# Mutating a minibinder against acylphosphatase

The target is acylphosphatase: MLPKHYRSQRVCRSVCERVAACQAFRSTMSSEDLMSVDYEVYGRVQGVFFRKYTQAEGKRLGLVGWVQNTDAGTVQGQLQGPSSKVKEMQEWLQSTGSPQSKIMKAEFKNEKKIQSLDHSTFKIVRP

The starting minibinder: MSEELKRLDRYLNYAIKILKAYGVEYELFDMDEDEEGKYYIKARVKKGTFEFYLYKNYLEYRTPSGKIIRVRYEEVERGTFIQ

This is the structural model for those sequences.
């Protein structure tokens, strides 16, 4: 139980509890906000290793989220992380992709600032 | 580039090298990892399809005529894989 007069210091308790909180704060204490965005990529994007390259690029940028093929022939998913890295990933999804892909367009939805990450890694989701 | 992506790039290069050795016009149209983690690459050509199945130290491929050939990656690199 925290002392009532430790209002500004209330979360400073045991080392274990503070380490977990500090790790979360260090994650959000980068020079920028954490962002979340959903995406869908259109074009020749299935059967070209697109999900593997998306996962690898997301991990390289320190992002978390997921990527999945759709029945409509597109690739969809979610990106979360520092705003500048999300923007880099969005550009990659719009113009680069996997070596054998041909991207027609990428659409982004639900772009929002978040307080914490909803994922622990960047996963490929299978139907 | 991660080790996984370097491996995928090598797989693509091996398949392409074999296709070039056959001297055919080709289009890569399907390449992915199956549910068991096995990588495959498929190429459309005039007479049908080449199918490549990529393993750790070798690949197997099926020609449009249905012939199945196994080649070690070192043989692909040396150019000694077509008889």

All structures and changes in binding described here are computed, and none has been measured.

Variant 1. The starting binder, our first template, takes L to Y at position 5, L to A at position 28 and D to E at position 30. L5 rests against target Y53 and A56, L28's backbone hydrogen-bonds to target R44, and D30 grazes target G47. Predicted affinity falls sharply. The model cannot place the binder reliably, and no single mutation can be blamed.

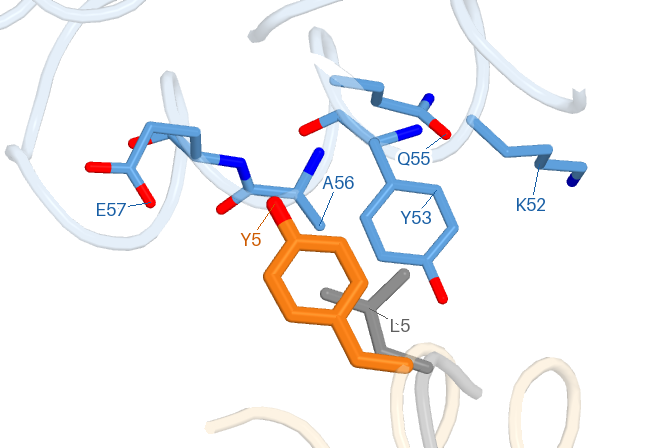
L to Y at position 5, overlaid on the template's pose, with the old side chain gray, the new orange, and target residues including Y53 and A56 blue. The close-ups each come from a single predicted structure, whose polar contacts are dashed; the description keeps to bonds found in a majority of the models.

Variant 2. The mutation is E to L at position 33, where the glutamate forms a salt bridge with target K52. This variant is predicted to bind worse, and its placement is uncertain. Leucine cannot pair with lysine's positive charge, which probably accounts for the loss.

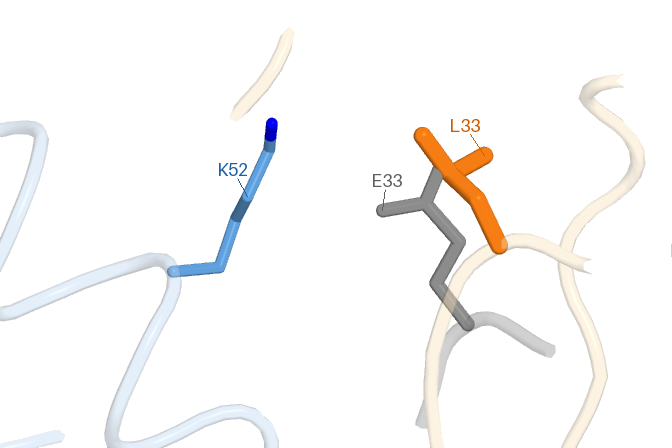
E to L at position 33, beside target K52.

Variant 3. This combines D to S at position 9, M to D at position 31 and D to E at position 32. D9 has no lasting contact, while D32 pairs with target R51. M31 makes backbone hydrogen bonds with the target's G47–V48–F49 loop and touches its V48, F49 and Q100. The predicted gain is large, and this becomes the template. In a shifted pose, D31's side chain hydrogen-bonds to that loop's backbone and forms a salt bridge with target R51. E32 pairs with target R51 and R126, and S9 hydrogen-bonds to target Q100. Backbone amides beside an arginine make a natural home for a carboxylate, so D31 plausibly helps, although its share is not isolated.

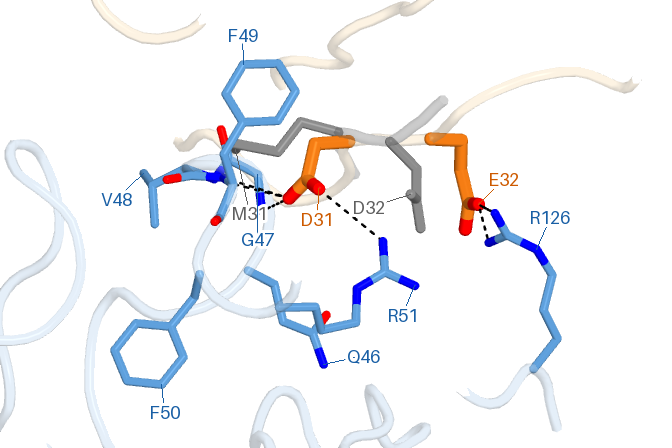
M to D at position 31 and D to E at position 32, with the old binder overlaid on the new pose, near target G47, V48, F49, R51 and R126.

Variant 4. The binder's first helix takes L to F at position 5. The leucine lies against target K52 and Y53, with a backbone hydrogen bond to Y53. The mutation is expected to reduce affinity. Phenylalanine keeps these contacts and adds target A56, so lost contacts are not the explanation. Perhaps the rigid ring fits this helical surface less comfortably.

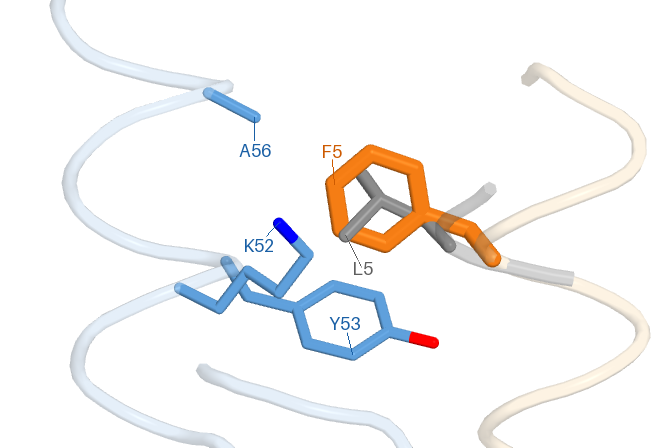
L to F at position 5, with target K52, Y53 and A56.

Variant 5. D to E at position 30 lengthens a residue that only brushes target Q46, G47, R51 and N69. Predicted affinity is essentially unchanged, and the template stays. The glutamate just skims target G47, suggesting that either acid is tolerated at this edge of the interface.

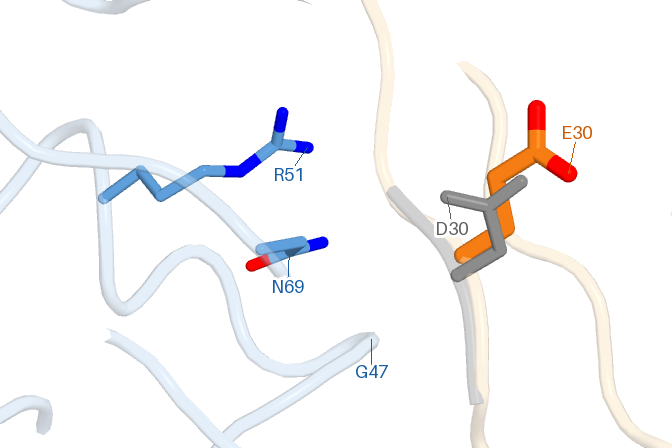
D to E at position 30, near target G47, R51 and N69.

Variant 6. The mutations are E to W at position 4, L to S at position 28 and E to D at position 32. E4 pairs with target K52, L28 covers target G47 and V48, and E32 pairs with target R51 and R126. A large predicted loss follows. The binder shifts: W4 touches K52 without a salt bridge, S28 keeps only G47, and D32 holds neither arginine. Lost charge pairs and reduced nonpolar contact could both contribute.

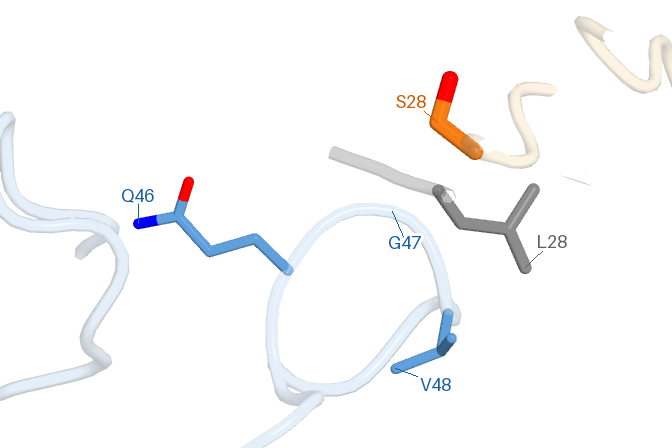
L to S at position 28, with target Q46, G47 and V48.

Variant 7. L to F at position 12 enlarges a side chain nestled among target V48, F49 and Q100. By the model, the variant is less likely to bind. The ring keeps the same neighbors, but S9 loses its hydrogen bond to target Q100 and E32 its salt bridge to target R51. The extra bulk may disturb these polar contacts.

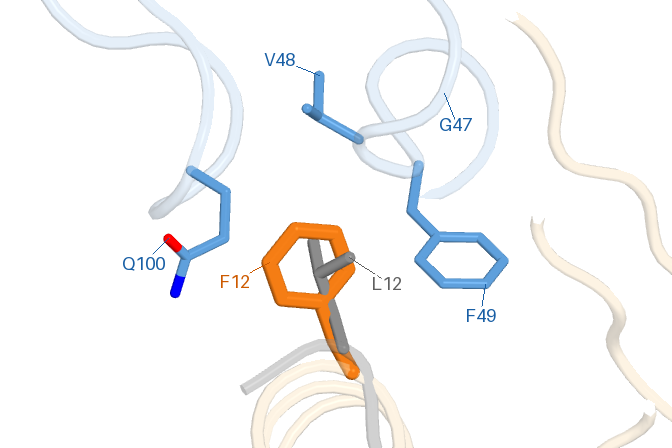
L to F at position 12, among target V48, F49 and Q100.

Variant 8. D to K at position 30 reverses a charge lying lightly against target Q46, G47, R51 and N69. Predicted affinity drops steeply, and no dependable pose emerges. Since glutamate is tolerated here, the likely problem is positive charge near target R51. Even a residue with little direct contact can matter electrostatically.

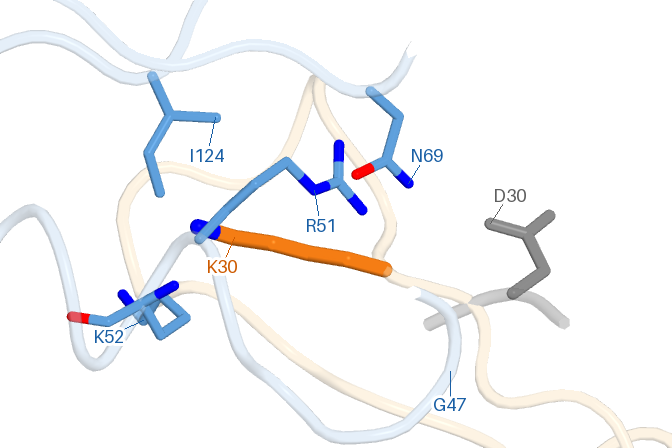
D to K at position 30, overlaid on the template's pose near target G47, R51, K52 and N69.

Variant 9. This brings E to Q at position 4, L to F at position 12 and D to A at position 31. E4 pairs with target K52, L12 meets target V48, F49 and Q100, and D31 grips the target's G47–F49 backbone and R51. The variant is predicted to bind far worse, with no trustworthy placement. Removing D31's carboxylate is a strong suspect, but F12 is already unfavorable alone, and position 4 also loses its charge.

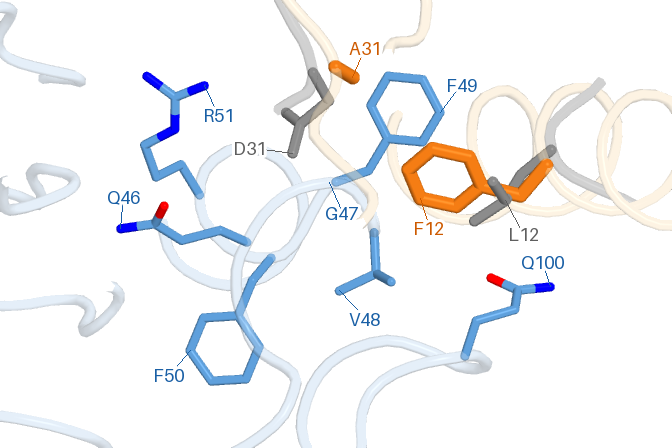
D to A at position 31 and L to F at position 12, overlaid on the template's pose near target G47, V48, F49, R51 and Q100.

Variant 10. The binder's first strand takes F to W at position 29, D to K at position 31 and E to Q at position 33. F29 skims target Q46 and G47, D31 holds the target loop and R51, and E33 here only grazes target K52 and R126. The model finds binding much less likely and cannot settle on a pose. Lysine cannot accept the loop's hydrogen bonds and probably repels R51, though the other mutations may contribute.

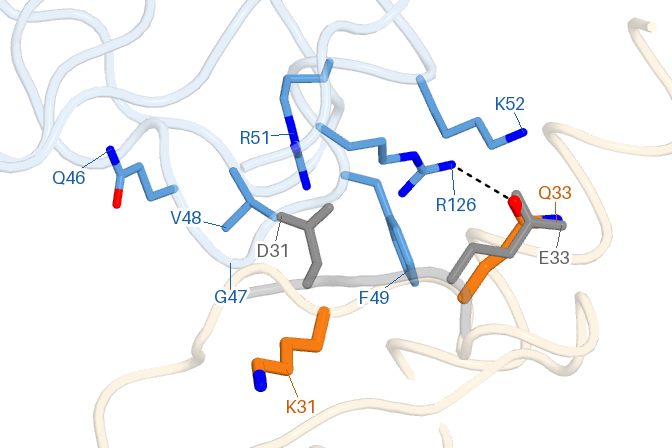
D to K at position 31 and E to Q at position 33, with target G47, V48, F49, R51, K52 and R126.

Variant 11. Y to L at position 22 alters a residue in the first helix with no persistent target contact. Predicted affinity rises, and the mutation joins the template. Leucine makes no lasting contact either, so the interface does not explain the gain. An effect on the binder's own fold is possible, as leucine favors helices.

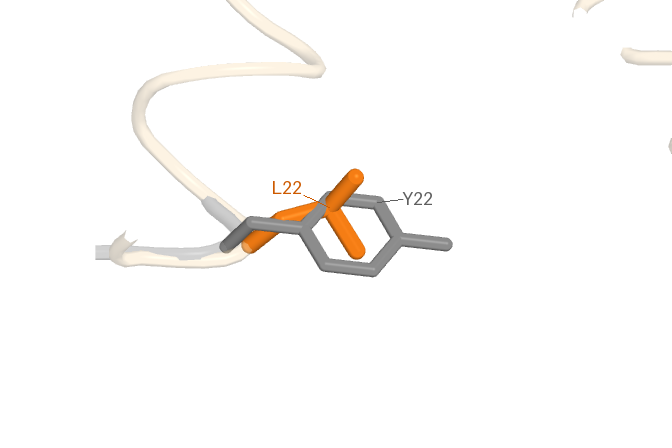
Y to L at position 22, with no target residue close enough to draw.

Variant 12. Y to F at position 40 removes a hydroxyl from a residue in the second strand that does not consistently reach the target. The result is a predicted loss. Phenylalanine only brushes target F49, which offers little explanation. The hydroxyl might serve a purpose within the binder.

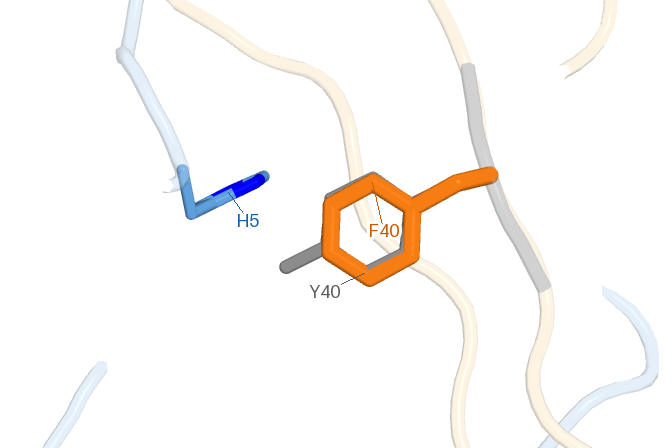
Y to F at position 40, with the old binder overlaid on the new pose, near target H5.

Variant 13. K to E at position 20 reverses the charge of a helix residue with no regular target partner. Predicted affinity holds about level, so the template is retained. Glutamate finds no partner either, and a new contact between binder M1 and target Y53 brings no evident benefit.

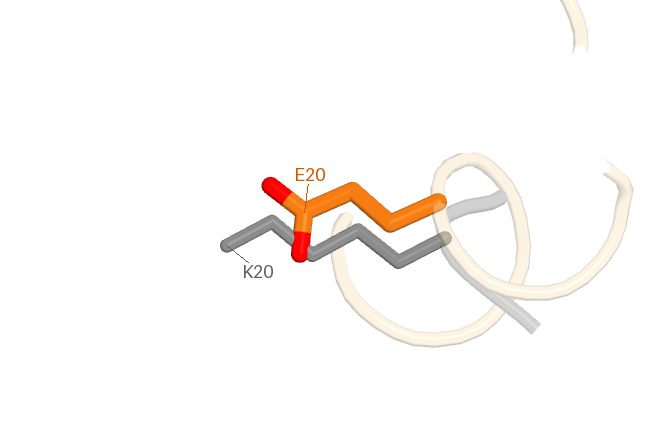
K to E at position 20, with no target residue near enough to show.

Variant 14. The mutations are E to A at position 32, E to Q at position 33 and Y to F at position 39. In this template E32 pairs with target R51 and R126, E33 pairs with target K52, and Y39 leans on target F49 and K52. The combination is expected to reduce affinity greatly, and the pose becomes unreliable. Removing both acids from this positive patch is the likeliest cause, although the tyrosine's hydroxyl may also matter.

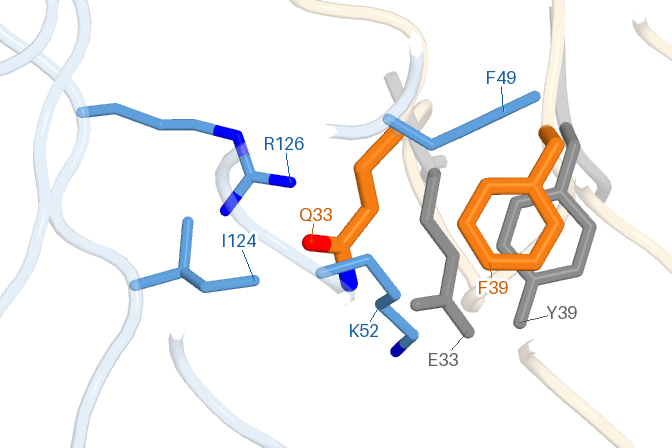
Y to F at position 39 and E to Q at position 33, overlaid on the template's pose near target F49, K52 and R126.

Variant 15. E to Y at position 4 replaces the helix's salt-bridge partner for target K52. Predicted affinity falls. Tyrosine hydrogen-bonds to the same lysine, but a neutral hydroxyl seems a poor substitute for a carboxylate. The predicted losses in variants carrying tryptophan or glutamine here fit that reading.

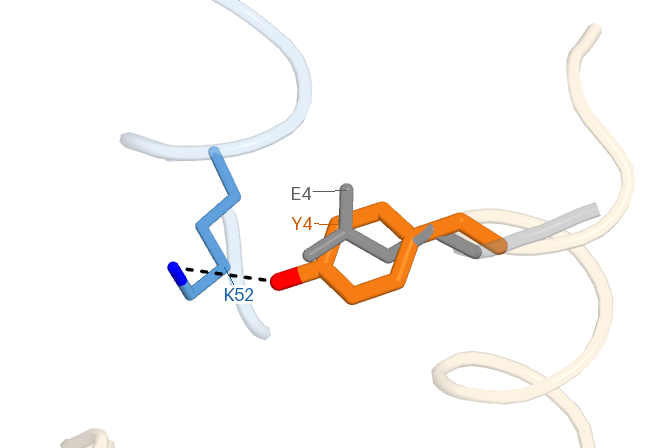
E to Y at position 4, beside target K52.

Variant 16. L to F at position 5 is applied to the template that now carries L22. Here L5 touches target Y53 and hydrogen-bonds to it through the backbone. As in variant 4, the design is predicted to bind worse. The ring adds target K52 and A56, suggesting that touching more residues need not mean fitting them better.

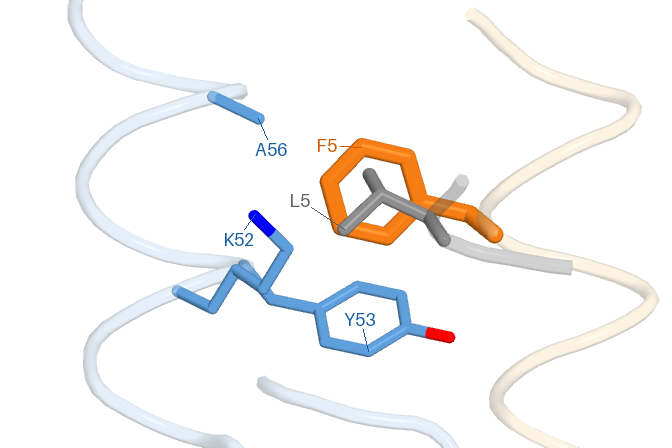
L to F at position 5, facing target K52, Y53 and A56.

Variant 17. L to F at position 8 changes a helix residue seated against target F49. The predicted loss is large. The ring now also reaches target K52 and Y53, but the binder moves, losing the hydrogen bonds from L5 to target Y53 and from S9 to target Q100. The larger side chain probably levers the helix out of position.

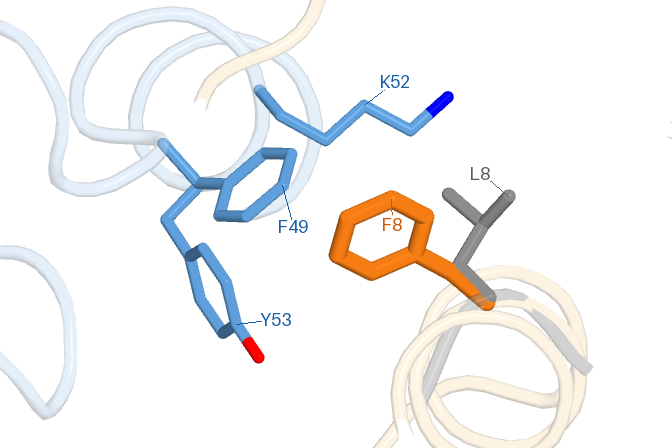
L to F at position 8, with the old binder overlaid on the new pose, near target F49, K52 and Y53.

Variant 18. D to F at position 34 replaces an acid in the first strand that has no sustained target contact. The mutation is expected to enhance affinity and is carried into the template. Phenylalanine does not engage the target either, so the contacts leave this unexplained. Its greater preference for strands might steady the segment bearing binder residues 31 to 33.

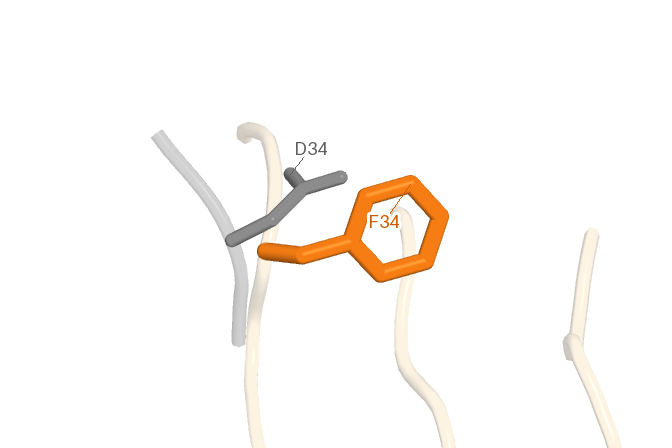
D to F at position 34, with no target residue within drawing range.

Variant 19. This combines L to E at position 5, L to P at position 12 and I to H at position 41. L5 meets target Y53 and A56, L12 meets target V48, F49 and Q100, and I41 also rests on F49. Predicted affinity falls heavily, leaving no credible pose. Proline likely disrupts the helix, while the other mutations put polar groups into nonpolar contacts, and their effects cannot be separated.

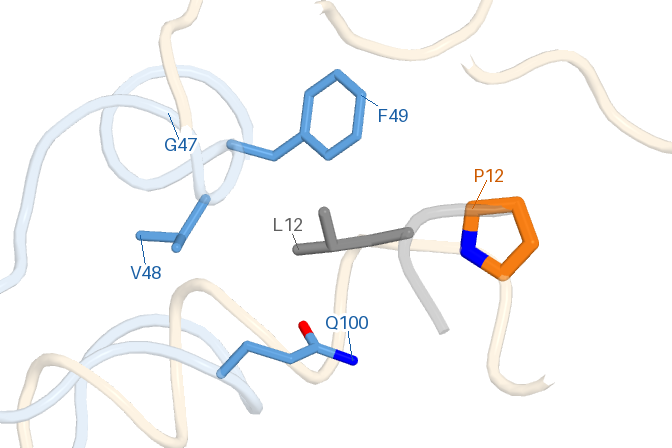
L to P at position 12, overlaid on the template's pose near target V48, F49 and Q100.

The best design overall is variant 18, which carries the new residues S9, L22, D31, E32 and F34 and is predicted to bind far better than the start: MSEELKRLSRYLNYAIKILKALGVEYELFDDEEFEEGKYYIKARVKKGTFEFYLYKNYLEYRTPSGKIIRVRYEEVERGTFIQ

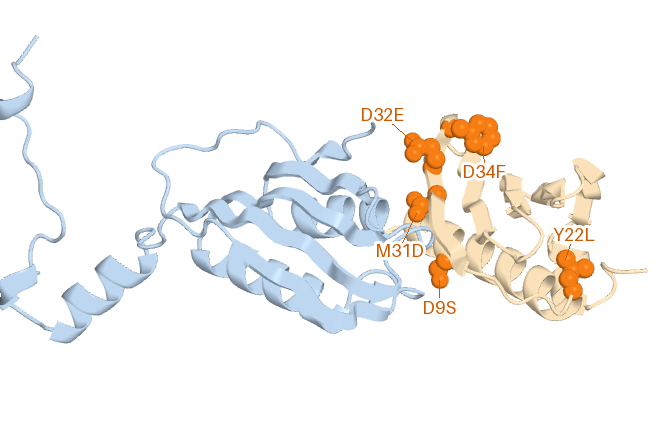
The final complex, with the target pale blue, the binder pale orange and side chains that differ from the start as orange spheres.

Against this target, the predictions favor acidic side chains facing the basic residues. Binder D31 engages the target's G47–F49 backbone and R51, E32 reaches target R126, and E4 and E33 pair with target K52. Small polar residues, binder S9 and N13, hydrogen-bond to target Q100. S9, D31 and E32 earn their predicted gain as a group, whereas single mutations support the acids at positions 4 and 33.

The predictions also favor a close nonpolar fit around target F49, supplied by binder L8, L12, Y39, I41 and L54, with L28 on target G47 and V48, and L5 on target Y53 and A56. Away from the interface they prefer L22, F34 and Y40, for reasons the contacts do not reveal. They argue against replacing leucine with phenylalanine at positions 5, 8 and 12, removing the interface acids, or placing a positive charge near target R51.